Changing a nanobody against a bacterial DUF4174 protein

The nanobody covers a surface of a bacterial DUF4174 domain-containing protein where an aspartate-rich helical stretch lies near the end of the chain, a segment that mixes charged side chains with leucine and isoleucine. Every gain, loss or tie described here is estimated by computation, as are the structures, and none is measured.

Target sequence: MLSKGLISTIMAMTIFPIKDLNYLGQLKWKNRVLIIINNDNINIDKTIAKYESDFLDRDFILIQIKNNKAYVNNELMPDSFTRSVIKKIKKNNSGDNVILIGKDGKVKKSYKSIMEIDKIFLDVDKMPMRKKELKNLIK

Starting nanobody: QVQLVESGGGLVQAEGSLRLSCLVSGDILYVHSIGWYRQAPGKQREFVARILASRRIEYADSVRGRFTISKDNSKKTLYLQMGSLQPEDTAVYYCRLKGRETYWGQGTQVTVSS

Co-folded model of the target and the binder:
Amino acid sequence: MLSKGLISTIMAMTIFPIKDLNYLGQLKWKNRVLIIINNDNINIDKTIAKYESDFLDRDFILIQIKNNKAYVNNELMPDSFTRSVIKKIKKNNSGDNVILIGKDGKVKKSYKSIMEIDKIFLDVDKMPMRKKELKNLIK
Amino acid sequence: QVQLVESGGGLVQAEGSLRLSCLVSGDILYVHSIGWYRQAPGKQREFVARILASRRIEYADSVRGRFTISKDNSKKTLYLQMGSLQPEDTAVYYCRLKGRETYWGQGTQVTVSS
Repeated sequence: MLSKGLISTIMAMTIFPIKDLNYLGQLKWKNRVLIIINNDNINIDKTIAKYESDFLDRDFILIQIKNNKAYVNNELMPDSFTRSVIKKIKKNNSGDNVILIGKDGKVKKSYKSIMEIDKIFLDVDKMPMRKKELKNLIK
Repeated sequence: QVQLVESGGGLVQAEGSLRLSCLVSGDILYVHSIGWYRQAPGKQREFVARILASRRIEYADSVRGRFTISKDNSKKTLYLQMGSLQPEDTAVYYCRLKGRETYWGQGTQVTVSS
């Protein structure tokens, strides 16, 4: 869902501009990461757009792997970034297509499909770092 | 139950400034974000600014550099400092809190005269 304004353009915060992303590790302690392995070239744009606000609330950056290349906000990322993401995927050693990485840079869970997005959000909201974030905003 | 009450709207000349307030009350346990949205006549409600649980602040491109969102937790109040106001900023401004459920205030009218 693209429109003028912040919501229609970027899933990531402006703290770290996409153009400066050369390695997955640069997101540590800044963003949660969802790696989506899309070997079948399924169009997931509508699903991502439906939940854009929810991804932004949790500081998510979404990375799609298509044809062994990494994409963020549908933009092709540098080869160095792609290699770092693929290395993380191989270390996970699961057959799942969706990998959740916490702000500490560690794999937290994996899922068969992005269609499990509601479960992904529930799992994130139960994590200690997220609970601490949620308690501190107004109190 | 969470309640949001906006105030500070009014009539202001172009290039003027205005500060909106949103008083938050009720049982506030877990909050994903709190922010401001606006709706001009005949248009859809649009995002203006918000503070995320992670403390990250986001602005719509149309207001970046002119508006500043802030909060005072001791007063349980969210603010929107609006500067360099233009007639196209004319709208009803709404406070929004996204927790387990989403809450909206009643809105406050801002009118910028040319």

Residues are numbered sequentially along each chain, not by an antibody scheme. Each mutant is made from and compared with the reference, the best design so far, which at first is the starting nanobody.

What does R55G do in CDR2, where the binder's Arg55 only grazes the target's Asn136? The mutant ranks far lower and is set aside. It cannot be placed reliably on the target. So slight a contact does not explain this, though glycine may make the loop too flexible.

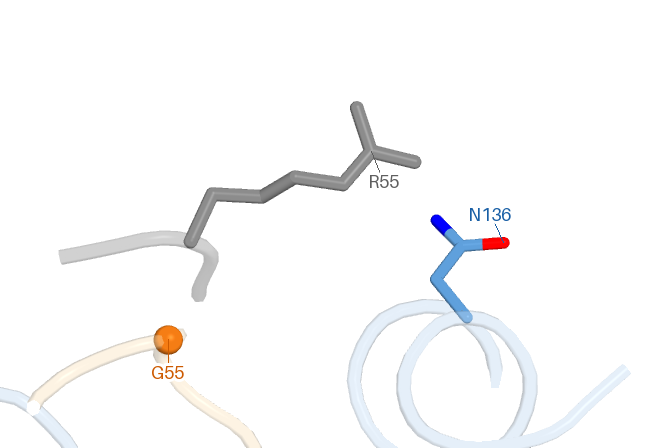
R55G beside the target's Asn136, with the old side chain in gray, the new residue in orange and the target in blue. Only one of the repeated predictions is pictured each time, with dashes for its possible hydrogen bonds; a bond that most other predictions lack is treated as absent in the text.

How does S33D fare in CDR1, where Ser33 brushes the target's Asp57 and Leu137? It is expected to be a much weaker binder, with no dependable binding position. The change probably puts a larger, negative side chain into a tight space beside the target's own negative charge.

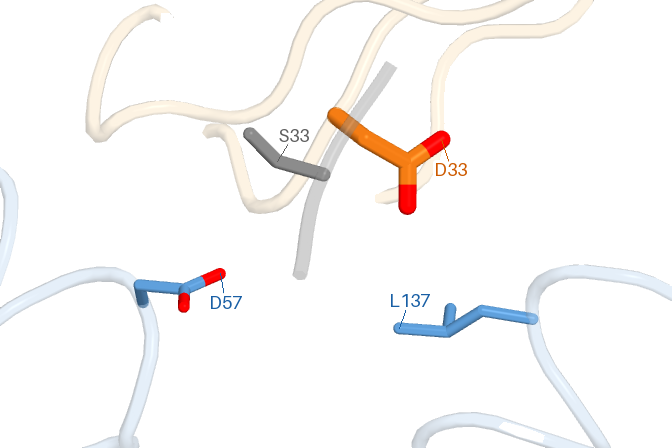
S33D with the target's Asp57 and Leu137.

What if CDR2 takes both L52I and S54A? The binder's Leu52 rests against the target's Asp57, and its Ser54 hydrogen-bonds to the target's Asp59. This mutant falls far lower in rank, and its placement is uncertain. Alanine cannot make the hydrogen bond and isoleucine branches closer to the backbone, so either change could be responsible.

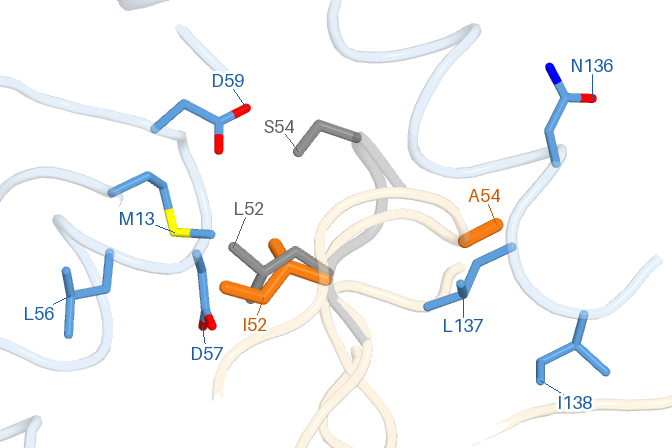
L52I and S54A, overlaid on the reference pose, with target residues including Leu56, Asp57 and Asp59.

What comes of L29D with Y30N in CDR1? Tyr30 lies against the target's Leu134 and Lys135, which Leu29 only skims. The pair ranks higher and becomes the reference. Asp29 makes no lasting contact, and Asn30 just reaches the target's Leu134. The binder's Val31 loses its backbone hydrogen bond to that leucine, but its Ser33 now bonds to the target's Asp57, and its Asn73 to the backbone of the target's Asn136. Smaller, polar residues may let the loop settle differently, though neither change can be credited alone.

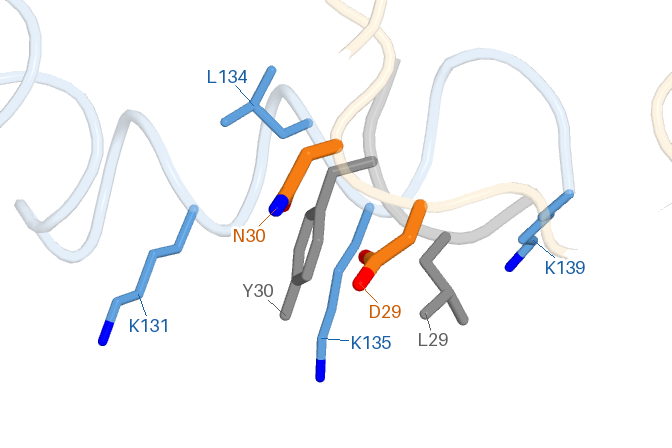
L29D and Y30N near the target's Lys131, Leu134, Lys135 and Lys139.

Where does R55Y lead? In this reference, the binder's Arg55 hydrogen-bonds to the backbone of the target's Glu133 and Asn136 and leans on its Leu137. A much weaker binder is expected, and no trustworthy arrangement with the target emerges. A rigid ring may fit poorly where a flexible chain runs along the target's backbone.

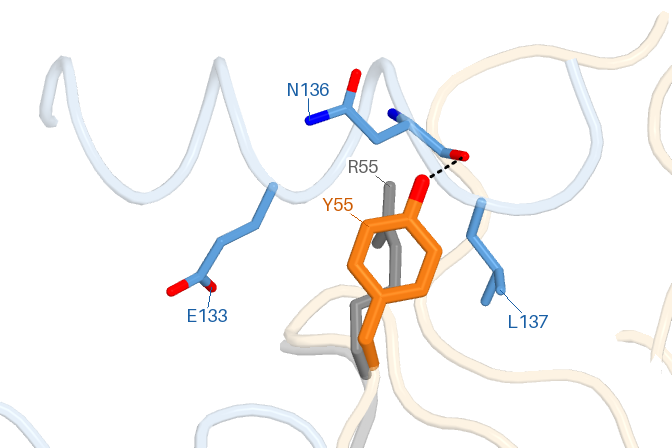
R55Y with the target's Glu133, Asn136 and Leu137.

What is the effect of S54G, at the CDR2 serine that hydrogen-bonds to the target's Asp59? The mutant ranks far below the reference and has no well-defined position on the target. Glycine removes the hydroxyl and frees the backbone, and both probably unsettle the loop.

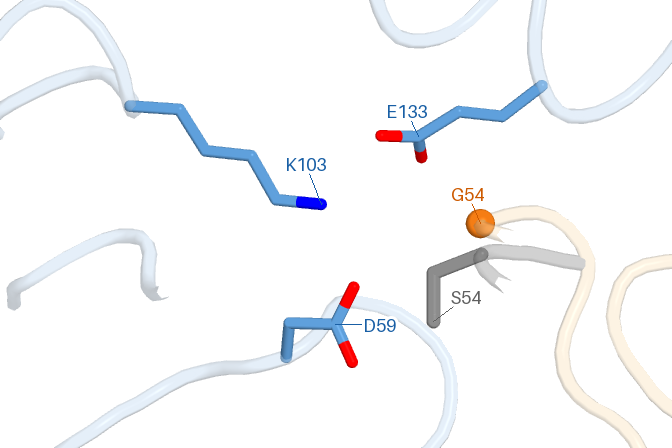
S54G with the target's Asp59, Lys103 and Glu133.

How does I34Y compare, given that Ile34 of CDR1 nestles against the target's Leu137 and Ile138? It is expected to be a far weaker binder, and the model cannot settle on a complex. Tyrosine is probably too bulky for this close hydrophobic fit.

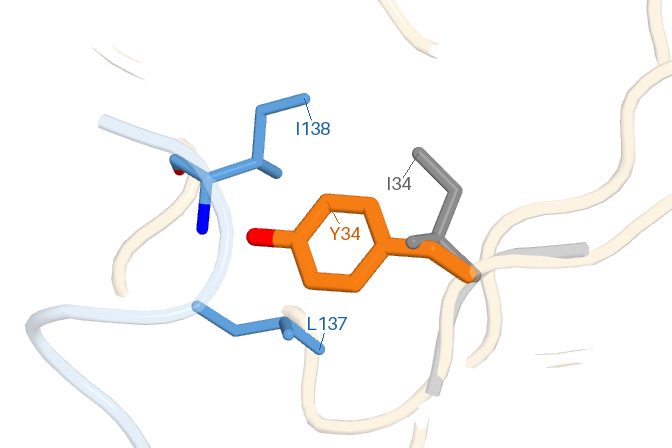
I34Y, overlaid on the reference pose, with the target's Leu137 and Ile138.

What about H32S together with I34L? His32 of CDR1 sits against the target's Asp57 and Leu134 and hydrogen-bonds to its Arg130, while Ile34 meets the target's Leu137 and Ile138. The mutant ranks lower and is dropped. Leu34 keeps both contacts, but Ser32 only grazes the histidine's former partners and the target's Leu137. The binder's Ser33 also loses its bond to the target's Asp57, and its Val31 leaves the target's Ile138. The missing ring is the likelier cause, although the two changes are not separated.

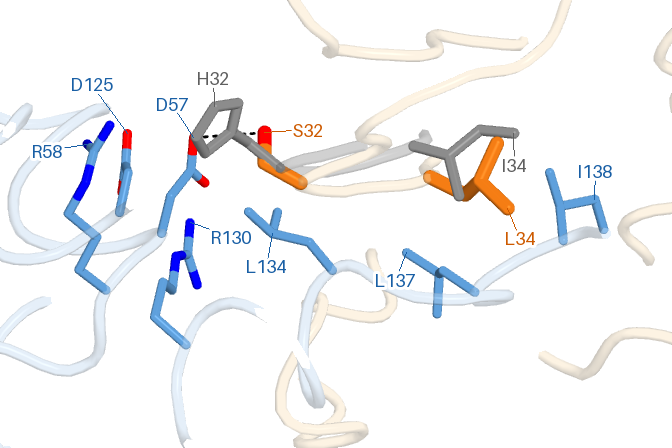
H32S and I34L with target residues including Asp57, Arg130, Leu134, Leu137 and Ile138.

What happens when V31I joins S54D? The binder's Val31 presses on the target's Leu137 and Ile138, and its Ser54 bonds to the target's Asp59. The combination ranks much lower, without a reliable placement. An aspartate facing another aspartate should be repelled, but crowding by isoleucine could also contribute.

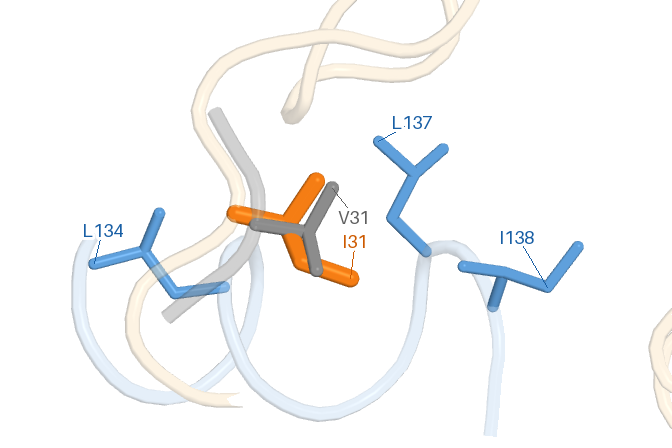
V31I, overlaid on the reference pose, with the target's Leu134, Leu137 and Ile138.

How do E58N and T102D perform together? Glu58 of CDR2 brushes the target's Ile10, and Thr102 of CDR3 has no consistent contact. This mutant is expected to be a stronger binder and takes over as the reference. Neither new residue holds steadily to the target, and the binder's Val31 slips off the target's Ile138, so the contacts do not explain the gain.

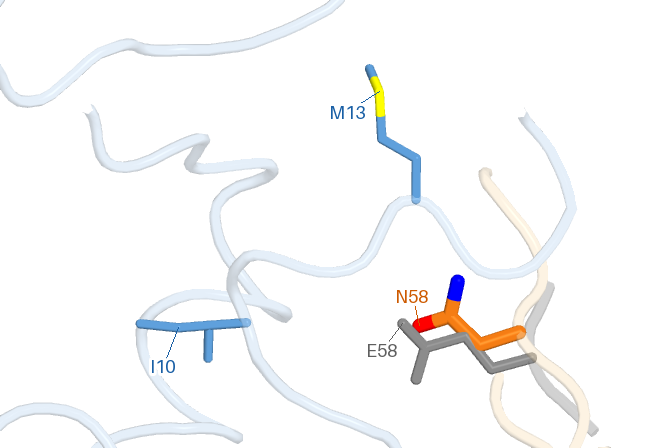
E58N with the target's Ile10 and Met13.

What does K98R bring to CDR3? Lys98 forms salt bridges with the target's Asp54 and Asp57, rests on the latter and hydrogen-bonds to the target's Ser53. The mutant ranks higher, and the change is carried forward. Arg98 keeps the salt bridges and lies against the target's Ser53 and Asp57, with the hydrogen bond to the serine gone. The binder's Val31 returns to the target's Ile138, and its Phe47 reaches the target's Met13. Arginine's broad, flat charged group probably spans the aspartates better than lysine's compact tip.

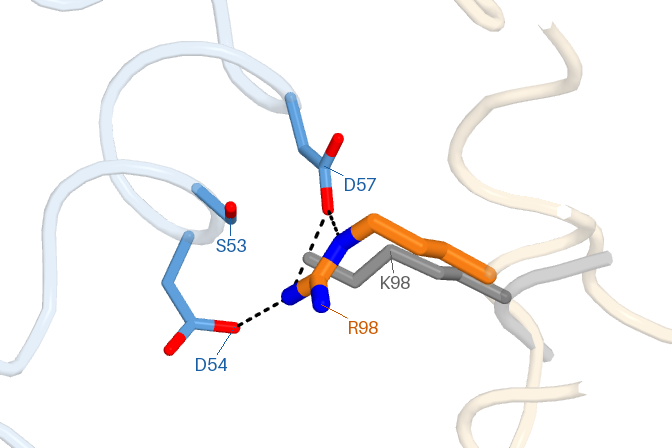
K98R with the target's Ser53, Asp54 and Asp57.

What follows from R100T with D102T, at CDR3 positions that make no regular contact with the target? The rank is about the same, so the reference stays. Both threonines also remain clear of the target, which suggests that these positions have some freedom.

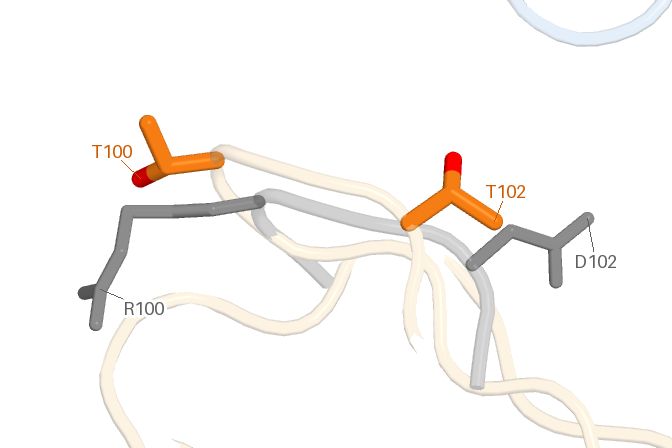
R100T and D102T, with no target residue close enough to be drawn.

How does I51M play out in CDR2, where Ile51 lightly touches the target's Leu137? It is expected to be about as strong a binder and is not kept. Met51 does settle against that leucine, but the binder's Val24 and Ile34 leave the target's Ile138, and its Phe47 leaves the target's Met13. The longer side chain seems to trade packing in one place for packing in another.

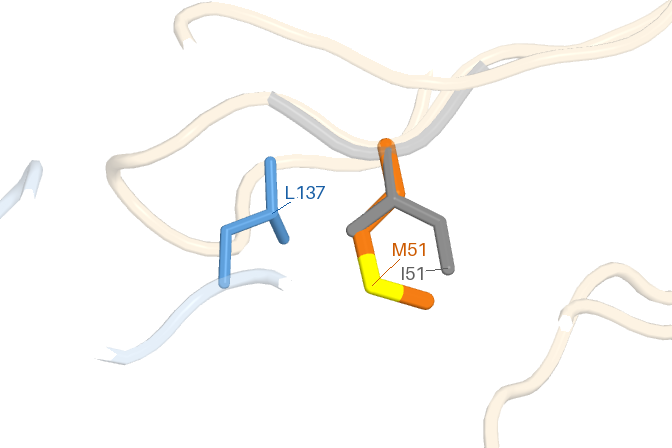
I51M with the target's Leu137.

What does R55S do, now that the binder's Arg55 bonds to the backbone of the target's Glu133, Lys135 and Asn136 and lies on its Leu137? The mutant ranks level with the reference, which is retained. Ser55 has no steady partner, and the binder loses contacts from Val31, Lys71 and Lys76 to the target's tail. In exchange, its Ile34 and Ile51 meet the target's Leu137, and its Asn73 bonds to the backbone of the target's Ile138. The arginine's bonds thus appear replaceable, and the results with glycine and tyrosine, on earlier references, may reflect flexibility and bulk.

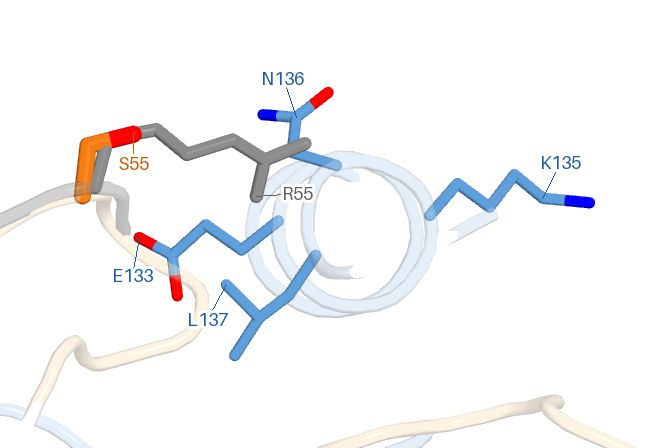
R55S with the target's Glu133, Lys135, Asn136 and Leu137.

What is the result of S33L, at the CDR1 serine that now hydrogen-bonds to the target's Asp57? The prediction is for a much weaker binder. Leu33 only skims the target's Asp57 and Leu137. The binder's Arg98 no longer rests on that aspartate, and its Val31 loses the target's Ile138. Taken with S33D, this suggests a site that needs a small hydrogen-bond donor.

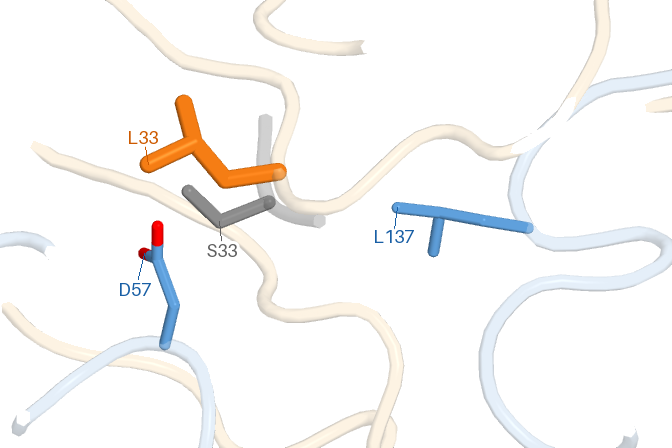
S33L with the target's Asp57 and Leu137.

How does N58D compare, with the binder's Asn58 now lying against the target's Met13? Its rank is essentially unchanged, and asparagine stays. The similarly shaped aspartate keeps the contact, though the binder's Arg56 loses a hydrogen bond to the backbone of the target's Lys30. Negative charge seems tolerable here.

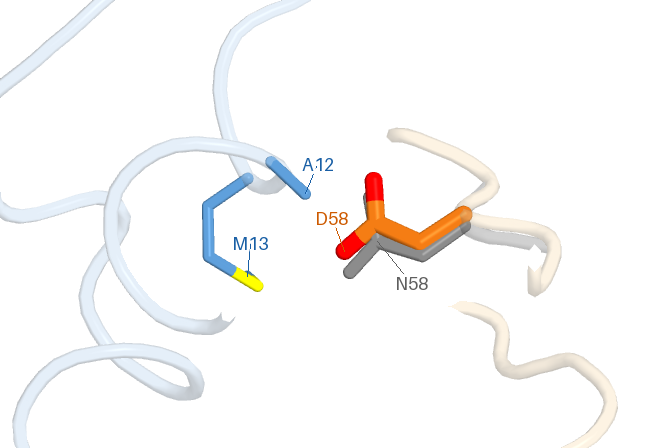
N58D with the target's Ala12 and Met13.

What about S54N, where the binder's Ser54 bonds to the target's Asp59 and touches its Glu133? The mutant ranks far lower, even though Asn54 keeps both contacts. The binder's Arg55 loses its bonds to the backbone of the target's Glu133 and Lys135, its Val31 leaves the target's Ile138, and its Arg56 comes close to the like-charged Lys103 of the target. New contacts, from the binder's Ile51 to the target's Leu137 and its Arg96 to the target's Ser53, do not compensate. The larger side chain probably shifts the loop, so serine's size seems to matter along with its hydroxyl.

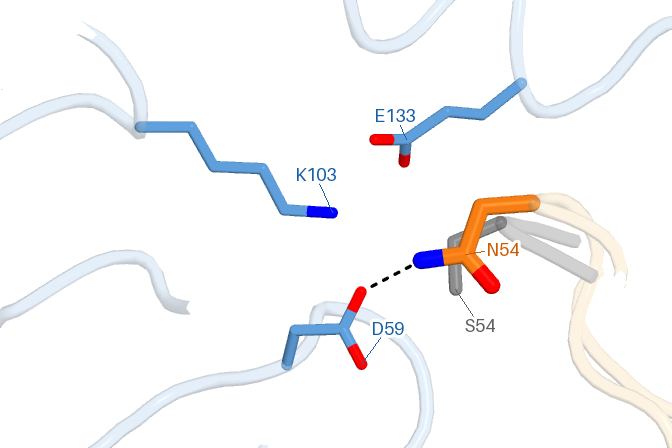
S54N with the target's Asp59, Lys103 and Glu133.

What does R96E do in CDR3, where Arg96 just grazes the target's Ser53? A far weaker binder is expected, with no credible placement. The faint contact does not account for this, but the reversed charge may be repelled by the target's nearby aspartates.

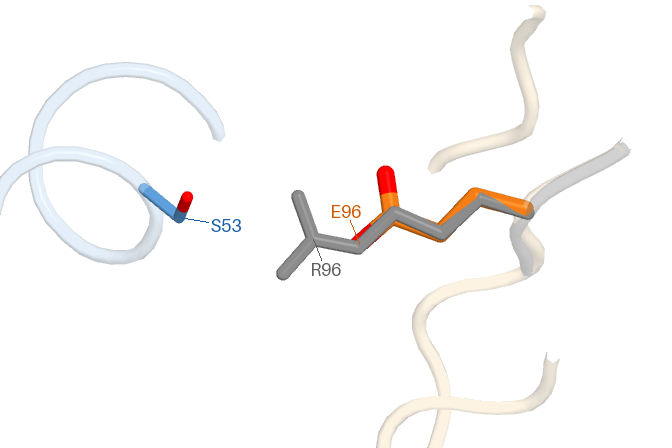
R96E, overlaid on the reference pose, with the target's Ser53.

The best design overall carries L29D, Y30N, E58N, K98R and T102D. It ranks far higher than the start, and its interface is predicted with moderate confidence.

Final nanobody: QVQLVESGGGLVQAEGSLRLSCLVSGDIDNVHSIGWYRQAPGKQREFVARILASRRINYADSVRGRFTISKDNSKKTLYLQMGSLQPEDTAVYYCRLRGREDYWGQGTQVTVSS

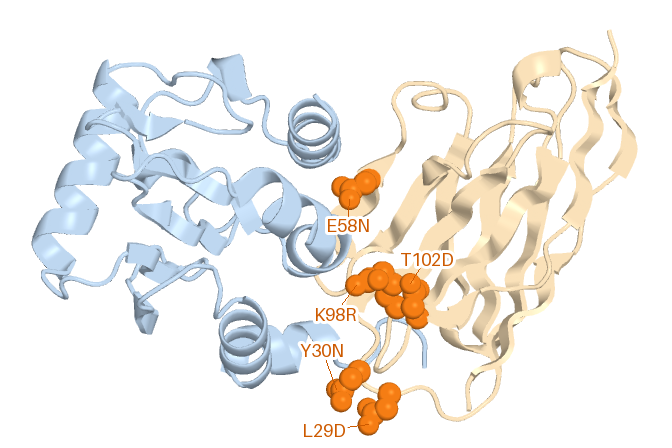
The final complex, with the target in pale blue, the binder in pale orange and the side chains that differ from the start as orange spheres.

Facing the target's Asp54, Asp57 and Asp59, the predictions favor positive charge and small hydrogen-bond donors. On the binder, that means arginine over lysine at 98, Arg96 retained nearby, Arg56 in a salt bridge, and serines at 33 and 54. Against the target's Leu134, Leu137 and Ile138, they favor the binder's His32, which also bonds to the target's Arg130, and the modest hydrophobic side chains of Val31 and Ile34. The binder's Arg55, Lys71 and Asn73 hold the backbone of the target's tail, although serine serves about as well at 55.

Small polar residues suit binder positions 29 and 30 as a pair, and positions 51, 58, 100 and 102 allow some variation. The predictions argue against acidic residues facing the target's aspartates, larger side chains at binder positions 33 and 54, glycine at 54 or 55, and tyrosine at 34 or 55.